Client: The target is an M23 family metallopeptidase from unclassified Oscillospiraceae, possibly a single domain of it.

Target sequence: MADAAGQDGGENLAEQVQETSGSVSQTVPAAETFDFQAQDHLAWPISGNVVLDYSMDGTIYFPTLKQYRYNPAIVISGAVGTPVTAAADGKVTDVSVHAETGTTVTVDLGGGYTAIYGQLKEVPVKEGSVLSAGDLVGYVSEPTKYYSTEGSNLYFALQKDGAPTDPVEYLQ

Starting minibinder: SEEEERYYQLMREMIAINDEYMDKVGEYLKENNPDGELTEEDEAEIERLMEEGERRMEELRRKYQ

Folding the sequences together gives this model.
């Protein structure tokens, strides 16, 4: 005649685990997607003058090297310490040091587009960092030996599907 | 289009040559002049490497004509 059979136990733990997920409004950093399109625009990463133009259809003169070369980038004058900001939303895929471009940040913009920022110092980002347009990428460094006559600058390049593309066509 | 794809392929091959020769110059400078001003010998070697790379890119452009 006694019917004191209670049910408790594991169901509370499973549901408690699921219900505790309700406080996870945090973003998922690796889920960011980027889809830069041909009609989209780049913001200027620094305020300055283009001192070496993009040119892949003909060579231009490089004063430091005293040679005519193709140029897959633009070189923008800027004082040492000038902040450099992201030209578009994207994800940093590489931060490394090269002889020509110095400390160099490579950013995947999506849509097959890649932005490359060189001649940097005090870079606050690393591989995997997510950027919004206008975010700090670094600061203009002393120039490498490749640009001593041109002076302190930002090296800025754009690629589409691995091919160099003139970033001025996108800059506004 | 087929013409656009040829152009992009040309650009990709040209940047690959450019990167190859930038690496060669970087290796030369790392071994021979890591911290100093360029000497006349350094400038001559850089010129030689860069001219070789540019010649290869010019030949490549003509091939894609």
């Amino acid at each position: 005649m006694a019917d004191a059979a209670g049910q408790d136990g594991g169901e509370n733990l499973a549901e408690q685990v699921q219900e505790t997920s309700g406080s996870v409004s945090q973003t998922v950093p690796a889920a960011e997607t980027f889809d830069f399109q041909a009609q989209d625009h780049l913001a200027w990463p620094i305020s300055g003058n283009v001192v070496l133009d993009y040119s892949m259809d003909g060579t231009i003169y490089f004063p430091t090297l005293k040679q005519y070369r193709y140029n897959p980038a633009i070189v923008i004058s800027g004082a040492v310490g000038t902040p450099v900001t992201a030209a578009a939303d994207g994800k940093v895929t590489d931060v490394s040091v090269h002889a020509e471009t110095g400390t160099t940040v490579t950013v995947d913009l999506g849509g097959g587009y890649t932005a490359i920022y060189g001649q940097l110092k005090e870079v606050p980002v690393k591989e995997g960092s997510v950027l919004s347009a206008g975010d700090l990428v670094g600061y203009v460094s002393e120039p490498t030996k490749y640009y001593s006559t041109e002076g302190s600058n930002l090296y800025f390049a754009l690629q589409k599907d691995g091919a160099p593309t003139d970033p001025v066509e996108y800059l506004q | 289009s087929e013409e656009e794809e040829r152009y992009y392929q040309l650009m990709r091959e040209m940047i690959a040559i450019n990167d190859e020769y930038m690496d060669k110059v970087g290796e030369y400078l790392k071994e021979n002049n890591p911290d100093g001003e360029l000497t006349e010998e350094d400038e001559a070697e850089i010129e030689r490497l860069m001219e070789e790379g540019e010649r290869r890119m010019e030949e490549l452009r003509r091939k894609y004509q």

All structures and binding outcomes here are computed predictions, not measurements.

How do the binder edits Leu29 to Asn, Glu47 to Asp and Glu54 to Pro affect binding strength?

Consultant: Predicted strength increases, and this variant becomes the parent sequence. On the first helix, Asn29 hydrogen-bonds to target Lys145 and Tyr146, where leucine had no stable contact. On the second, Asp47 largely withdraws from target Gln67, while Pro54 keeps target Arg69 but loses Tyr70. The new bonds may outweigh the losses, though no edit is isolated.

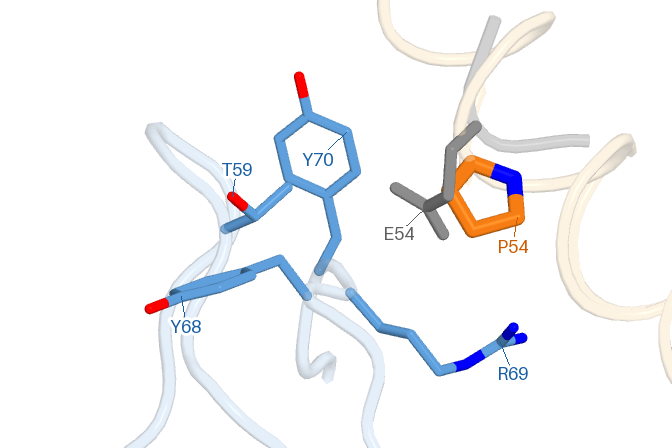
Glu54 to Pro near target Arg69 and Tyr70, with the old side chain gray, the new one orange and target residues blue. In every panel, a dashed line is a polar contact in that particular model; the text follows the consensus of the predictions, so the two can differ.

Client: Do Val25 to Gln and Asp47 to Glu compromise recognition?

Consultant: Yes, predicted recognition suffers badly. Val25 rested against target Tyr146, whereas Gln25 only grazes target His98, Ala99 and Glu100. Glu47 makes little contact, and Asn29 loses both hydrogen bonds. The weakened hold around target Tyr146 may be responsible.

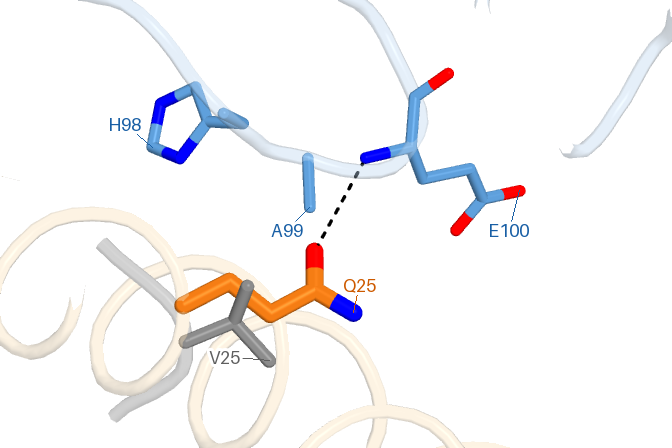
Val25 to Gln near target His98, Ala99 and Glu100, with the old binder overlaid on the new pose.

Client: Consider Asp47 to Glu with Met50 to Tyr. Do they raise, lower or preserve binding?

Consultant: They lower predicted binding sharply. Position 47 still only brushes target Gln67. On the second helix, Tyr50 keeps methionine's contact with target Leu65, adds packing on Arg69 and Tyr146, and bonds to Glu100. However, its backbone bond to target Arg69 goes, as does Asn29's bond to target Lys145. The contacts don't readily explain so large a drop.

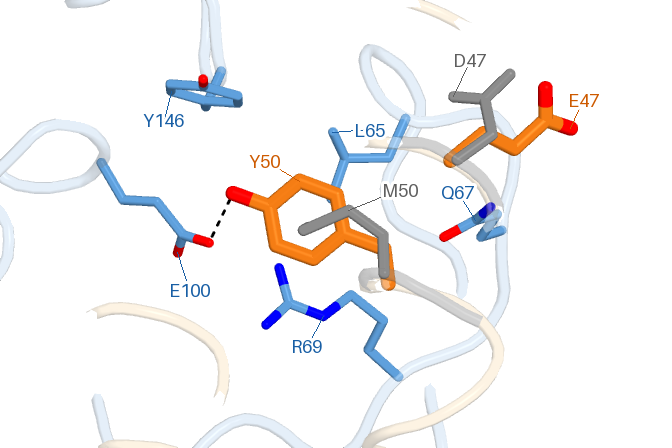
Met50 to Tyr and Asp47 to Glu near target Leu65, Gln67, Arg69, Glu100 and Tyr146.

Client: What is the impact of Asp47 to Leu, Glu51 to Pro and Glu58 to Thr?

Consultant: Predicted strength falls steeply. Leu47 and Pro51 offer the target little, much like their predecessors. The shorter Thr58 loses glutamate's hydrogen bond to target Tyr70, and Met50 and Pro54 lose contacts too. Proline lacks the backbone hydrogen a helix uses, so a second one may distort this stretch.

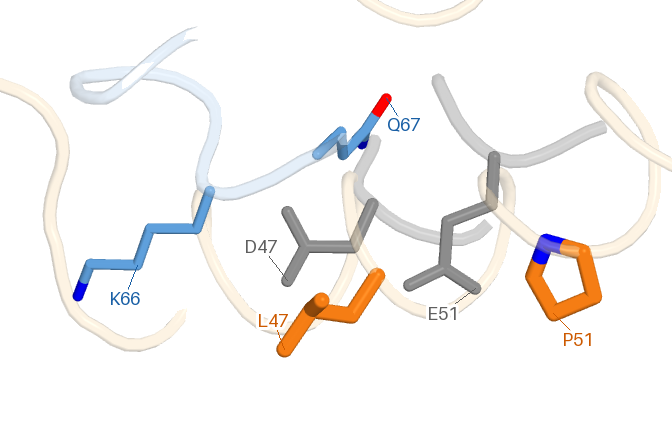
Asp47 to Leu and Glu51 to Pro near target Lys66 and Gln67.

Client: Is recognition compromised by Tyr8 to Pro, Met11 to Tyr and Met14 to Leu?

Consultant: Yes, severely in the prediction, which finds no reliable binding arrangement. In the parent sequence, these first-helix residues cover a largely nonpolar target patch: Tyr8 on Ala163, Met11 on Met56, Ala163 and Pro164, and Met14 on Met56 and Tyr70. Flexible methionines may fit better than a ring or a branch, or proline may disrupt the helix.

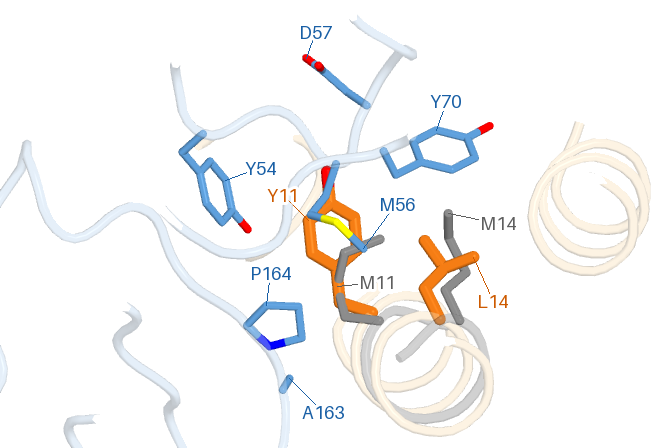
Met11 to Tyr and Met14 to Leu near target Met56, Tyr70, Ala163 and Pro164.

Client: Take Tyr7 to Phe, Glu51 to Tyr and Pro54 to Ala. Is binding raised, lowered or preserved?

Consultant: Predicted binding is greatly lowered, with the binder's placement uncertain. Phenylalanine lacks the hydroxyl Tyr7 offered target Asp57. Glu51 only skimmed target Gln67, and Pro54 lay against target Arg69. The missing hydroxyl or the added bulk at 51 could matter, but their effects can't be separated.

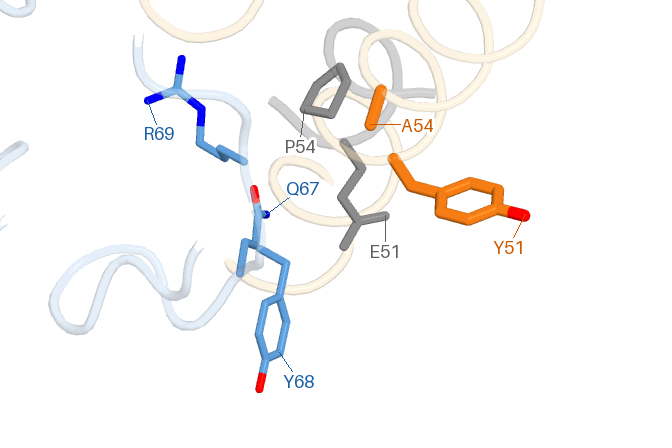
Pro54 to Ala and Glu51 to Tyr near target Gln67, Tyr68 and Arg69.

Client: What do Met22 to Phe and Glu51 to Pro do to binding strength?

Consultant: Predicted strength drops heavily, and no convincing complex emerges. Met22, midway along the first helix, lay against target Glu100, where a rigid ring may not fit. Glu51 had little contact to lose, so proline might instead act by bending the helix.

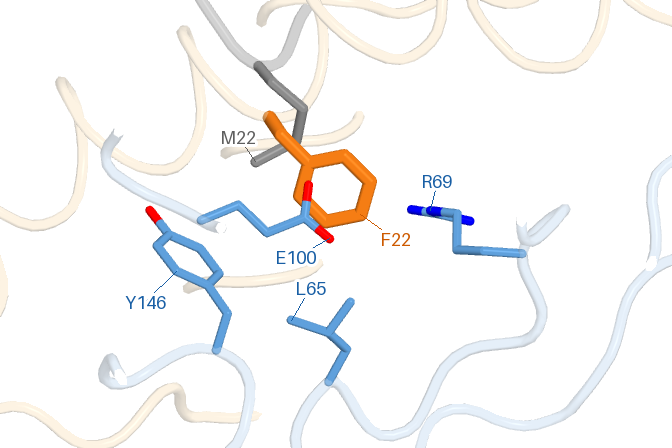
Met22 to Phe near target Leu65, Arg69, Glu100 and Tyr146.

Client: Do Asp23 to Arg, Val25 to Tyr and Met50 to Tyr impair recognition?

Consultant: Yes, predicted recognition is far poorer, without a dependable pose. Asp23 had no lasting contact, Val25 touched target Tyr146, and Met50 met target Leu65 and Arg69. Two large rings might crowd this region together, and the charge reversal at 23 may also contribute.

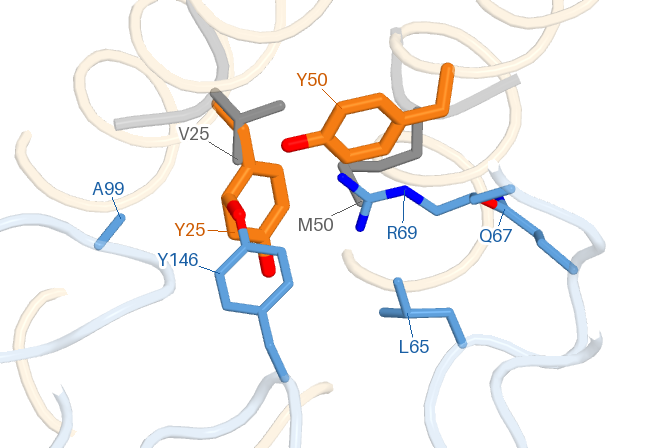
Met50 to Tyr and Val25 to Tyr near target Leu65, Arg69 and Tyr146.

Client: Consider Met14 to Phe with Glu58 to Asp. Does binding rise, fall or hold?

Consultant: It falls a long way in the prediction, and the binder finds no clear seat. Both original residues engaged target Tyr70, Met14 by packing and Glu58 by hydrogen bonding. Phenylalanine may be too bulky there, and aspartate too short.

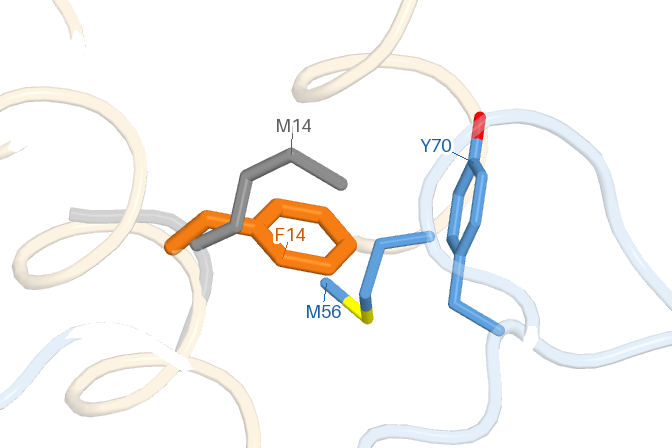
Met14 to Phe near target Met56 and Tyr70.

Client: What effect do Met11 to Leu and Ile15 to Thr have?

Consultant: Predicted strength decreases. Leu11 retains methionine's packing on target Met56, Ala163 and Pro164. Ile15 sat against target Pro72 and Pro164, but the smaller, polar Thr15 only grazes target Gln159 and Pro164. That lost hydrophobic contact is the likelier cause.

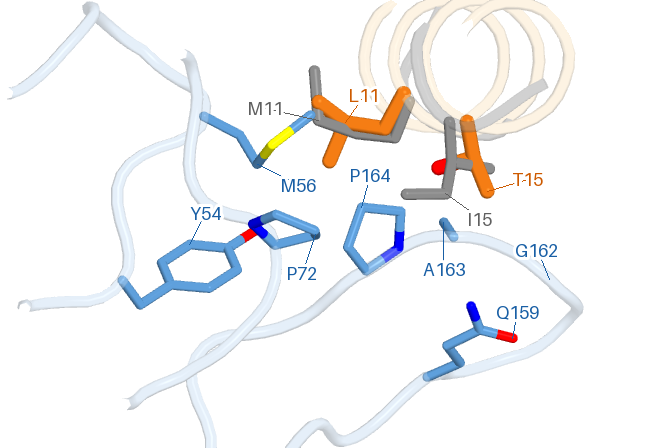
Met11 to Leu and Ile15 to Thr near target Met56, Pro72, Ala163 and Pro164.

Client: Do Asn29 to Leu and Met50 to Tyr compromise recognition?

Consultant: No, predicted recognition improves, making this the parent sequence. Leu29 gives up asparagine's hydrogen bonds, and Tyr7 loses its bond to target Asp57. But Tyr50 leaves methionine's spot at target Leu65 to lie against Gln67 and Arg69, while Met22 gains target Leu65, Arg69 and Tyr146. Aromatic rings pack well against amide and guanidinium groups, though Tyr50's earlier results suggest that any benefit depends on the accompanying residues.

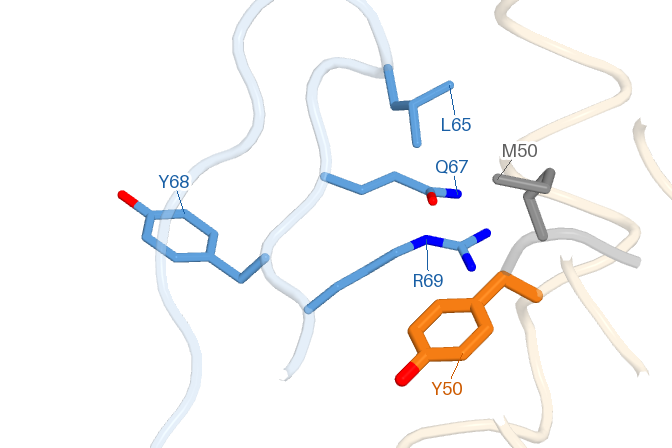
Met50 to Tyr near target Leu65, Gln67, Tyr68 and Arg69.

Client: Now Met11 to Glu and Arg61 to Asn. Do they raise, lower or preserve binding?

Consultant: They lower predicted binding drastically, leaving no credible pose. Glu11 would bring charge to the nonpolar target patch of Met56, Ala163 and Pro164. Near the second helix's end, Arg61 bonded to the target backbone at Met56 and Asp57, probably beyond asparagine's reach.

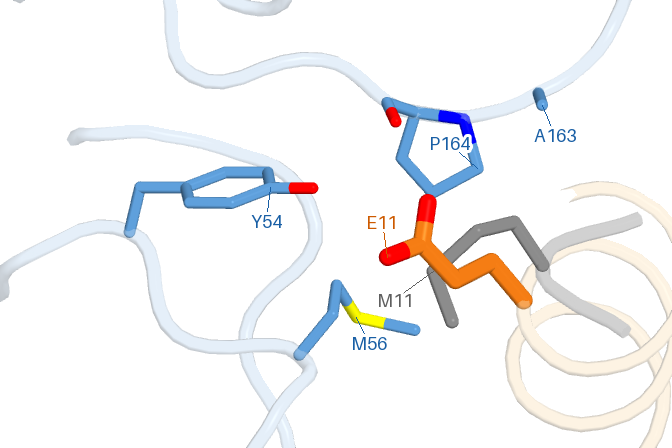
Met11 to Glu near target Met56, Ala163 and Pro164.

Client: How do Val25 to Gln and Pro54 to Trp affect binding strength?

Consultant: Predicted strength increases, and both edits join the parent sequence. Where valine only packed on target Tyr146, Gln25's amide hydrogen-bonds to it and to Arg69. Pro54 had lost steady contact, whereas Trp54 rests on target Tyr70 and should suit a helix better. Tyr7 regains target Asp57, though Met22 sheds its recent gains. Gln25 made neither bond alongside Glu47, Met50 and Asn29, so its value seems to depend on context.

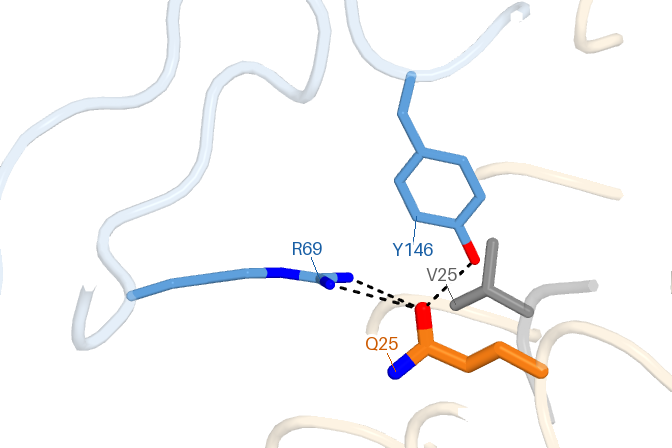
Val25 to Gln near target Arg69 and Tyr146.

Client: Is recognition harmed by Ile46 to Gln and Asp47 to Ser?

Consultant: Yes, predicted recognition is much worse. On the second helix, Gln46 swaps isoleucine's packing on target Tyr146 for a hydrogen bond. Asp47 had come to rest on target Gln67, which serine scarcely reaches. Met22 also loses target Tyr146, Gln25 its bond to target Arg69, and Glu43 its salt bridge with target Lys66. One new bond apparently cannot repay those losses.

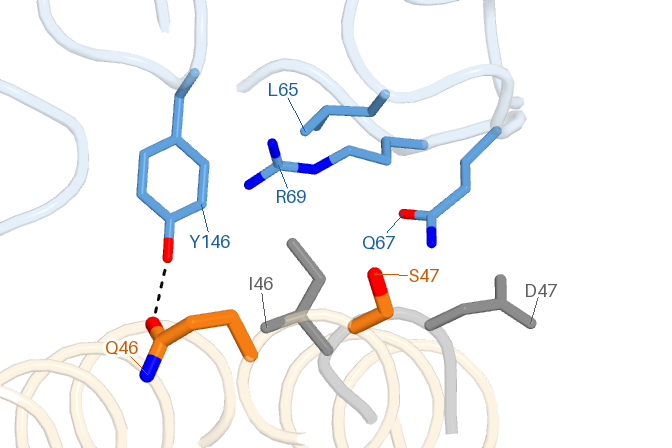
Ile46 to Gln and Asp47 to Ser near target Gln67, Arg69 and Tyr146.

Client: Consider Leu38 to Asp, Tyr50 to Phe and Arg61 to His. Does binding rise, fall or hold?

Consultant: Predicted binding falls sharply, and the binder shifts. In the connecting loop, Asp38 loses leucine's packing on target Lys145, despite its complementary charge. Without a hydroxyl, Phe50 loses the bond to target Tyr70's backbone and moves toward Leu65, Glu100 and Tyr146. His61 keeps target Met56 but trades Asp57 for Tyr70. The lost bonds may have helped fix the binder's position.

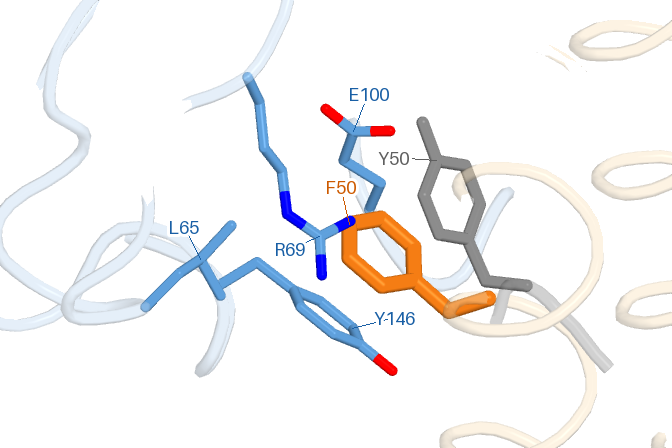
Tyr50 to Phe near target Leu65, Arg69, Glu100 and Tyr146, with the old binder overlaid on the new pose.

Client: What is the impact of Asn18 to Arg and Glu58 to Ser?

Consultant: Predicted strength decreases. On the first helix, Asn18 only brushed target Pro72, while Arg18 forms a salt bridge with target Glu100 and bonds to Tyr155. However, Ser58 loses the bond to target Tyr70, the binder moves, and Met22 leaves target Glu100 and Tyr146. The new polar contacts seem insufficient compensation.

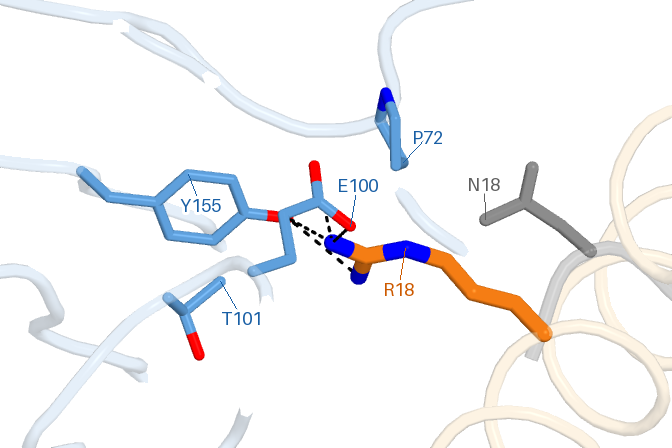
Asn18 to Arg near target Pro72, Glu100, Thr101 and Tyr155.

Client: Which design is best overall?

Consultant: The one differing from the start by Val25 to Gln, Glu47 to Asp, Met50 to Tyr and Glu54 to Trp. It is predicted to bind far better, with a confidently modelled interface.

Its sequence: SEEEERYYQLMREMIAINDEYMDKQGEYLKENNPDGELTEEDEAEIDRLYEEGWRRMEELRRKYQ

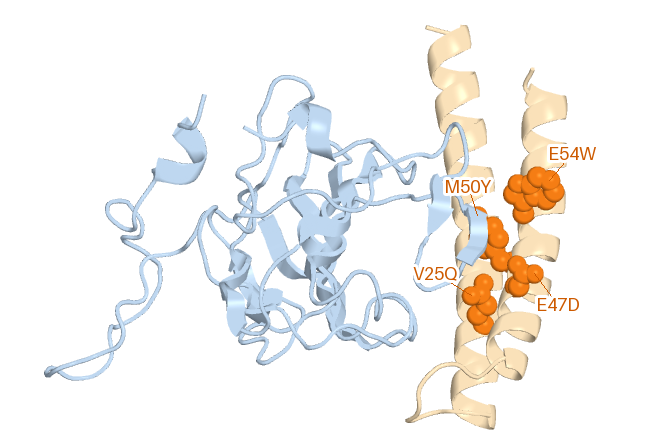
The final complex, with the target pale blue, the binder pale orange and side chains that differ from the start as orange spheres.

Client: What does this target want from a binder?

Consultant: The predictions favor hydrophobic side chains at binder positions 11, 14 and 15, covering target Met56, Tyr70, Pro72, Ala163 and Pro164. Around target Lys145 and Tyr146, they favor nonpolar packing from Met22, Leu29, Leu38 and Ile46, with Gln25's amide linking target Tyr146 and Arg69. Along the target strand from Lys66 to Arg69 and the adjoining Tyr70, they favor Glu43, Asp47 and the rings of Tyr50 and Trp54. Hydrogen bonds complete the interface, from Glu58 to target Tyr70 and from Tyr7 and Arg61 to the target loop around Asp57.

They disfavor variants with polar residues at 11, 15, 38 or 46, rings at 11, 14 or 22, shorter side chains at 58 or 61, proline at 8 or 51, or a replacement for Asp47. Since the edits came in groups, these preferences are inferences that may depend on neighboring residues.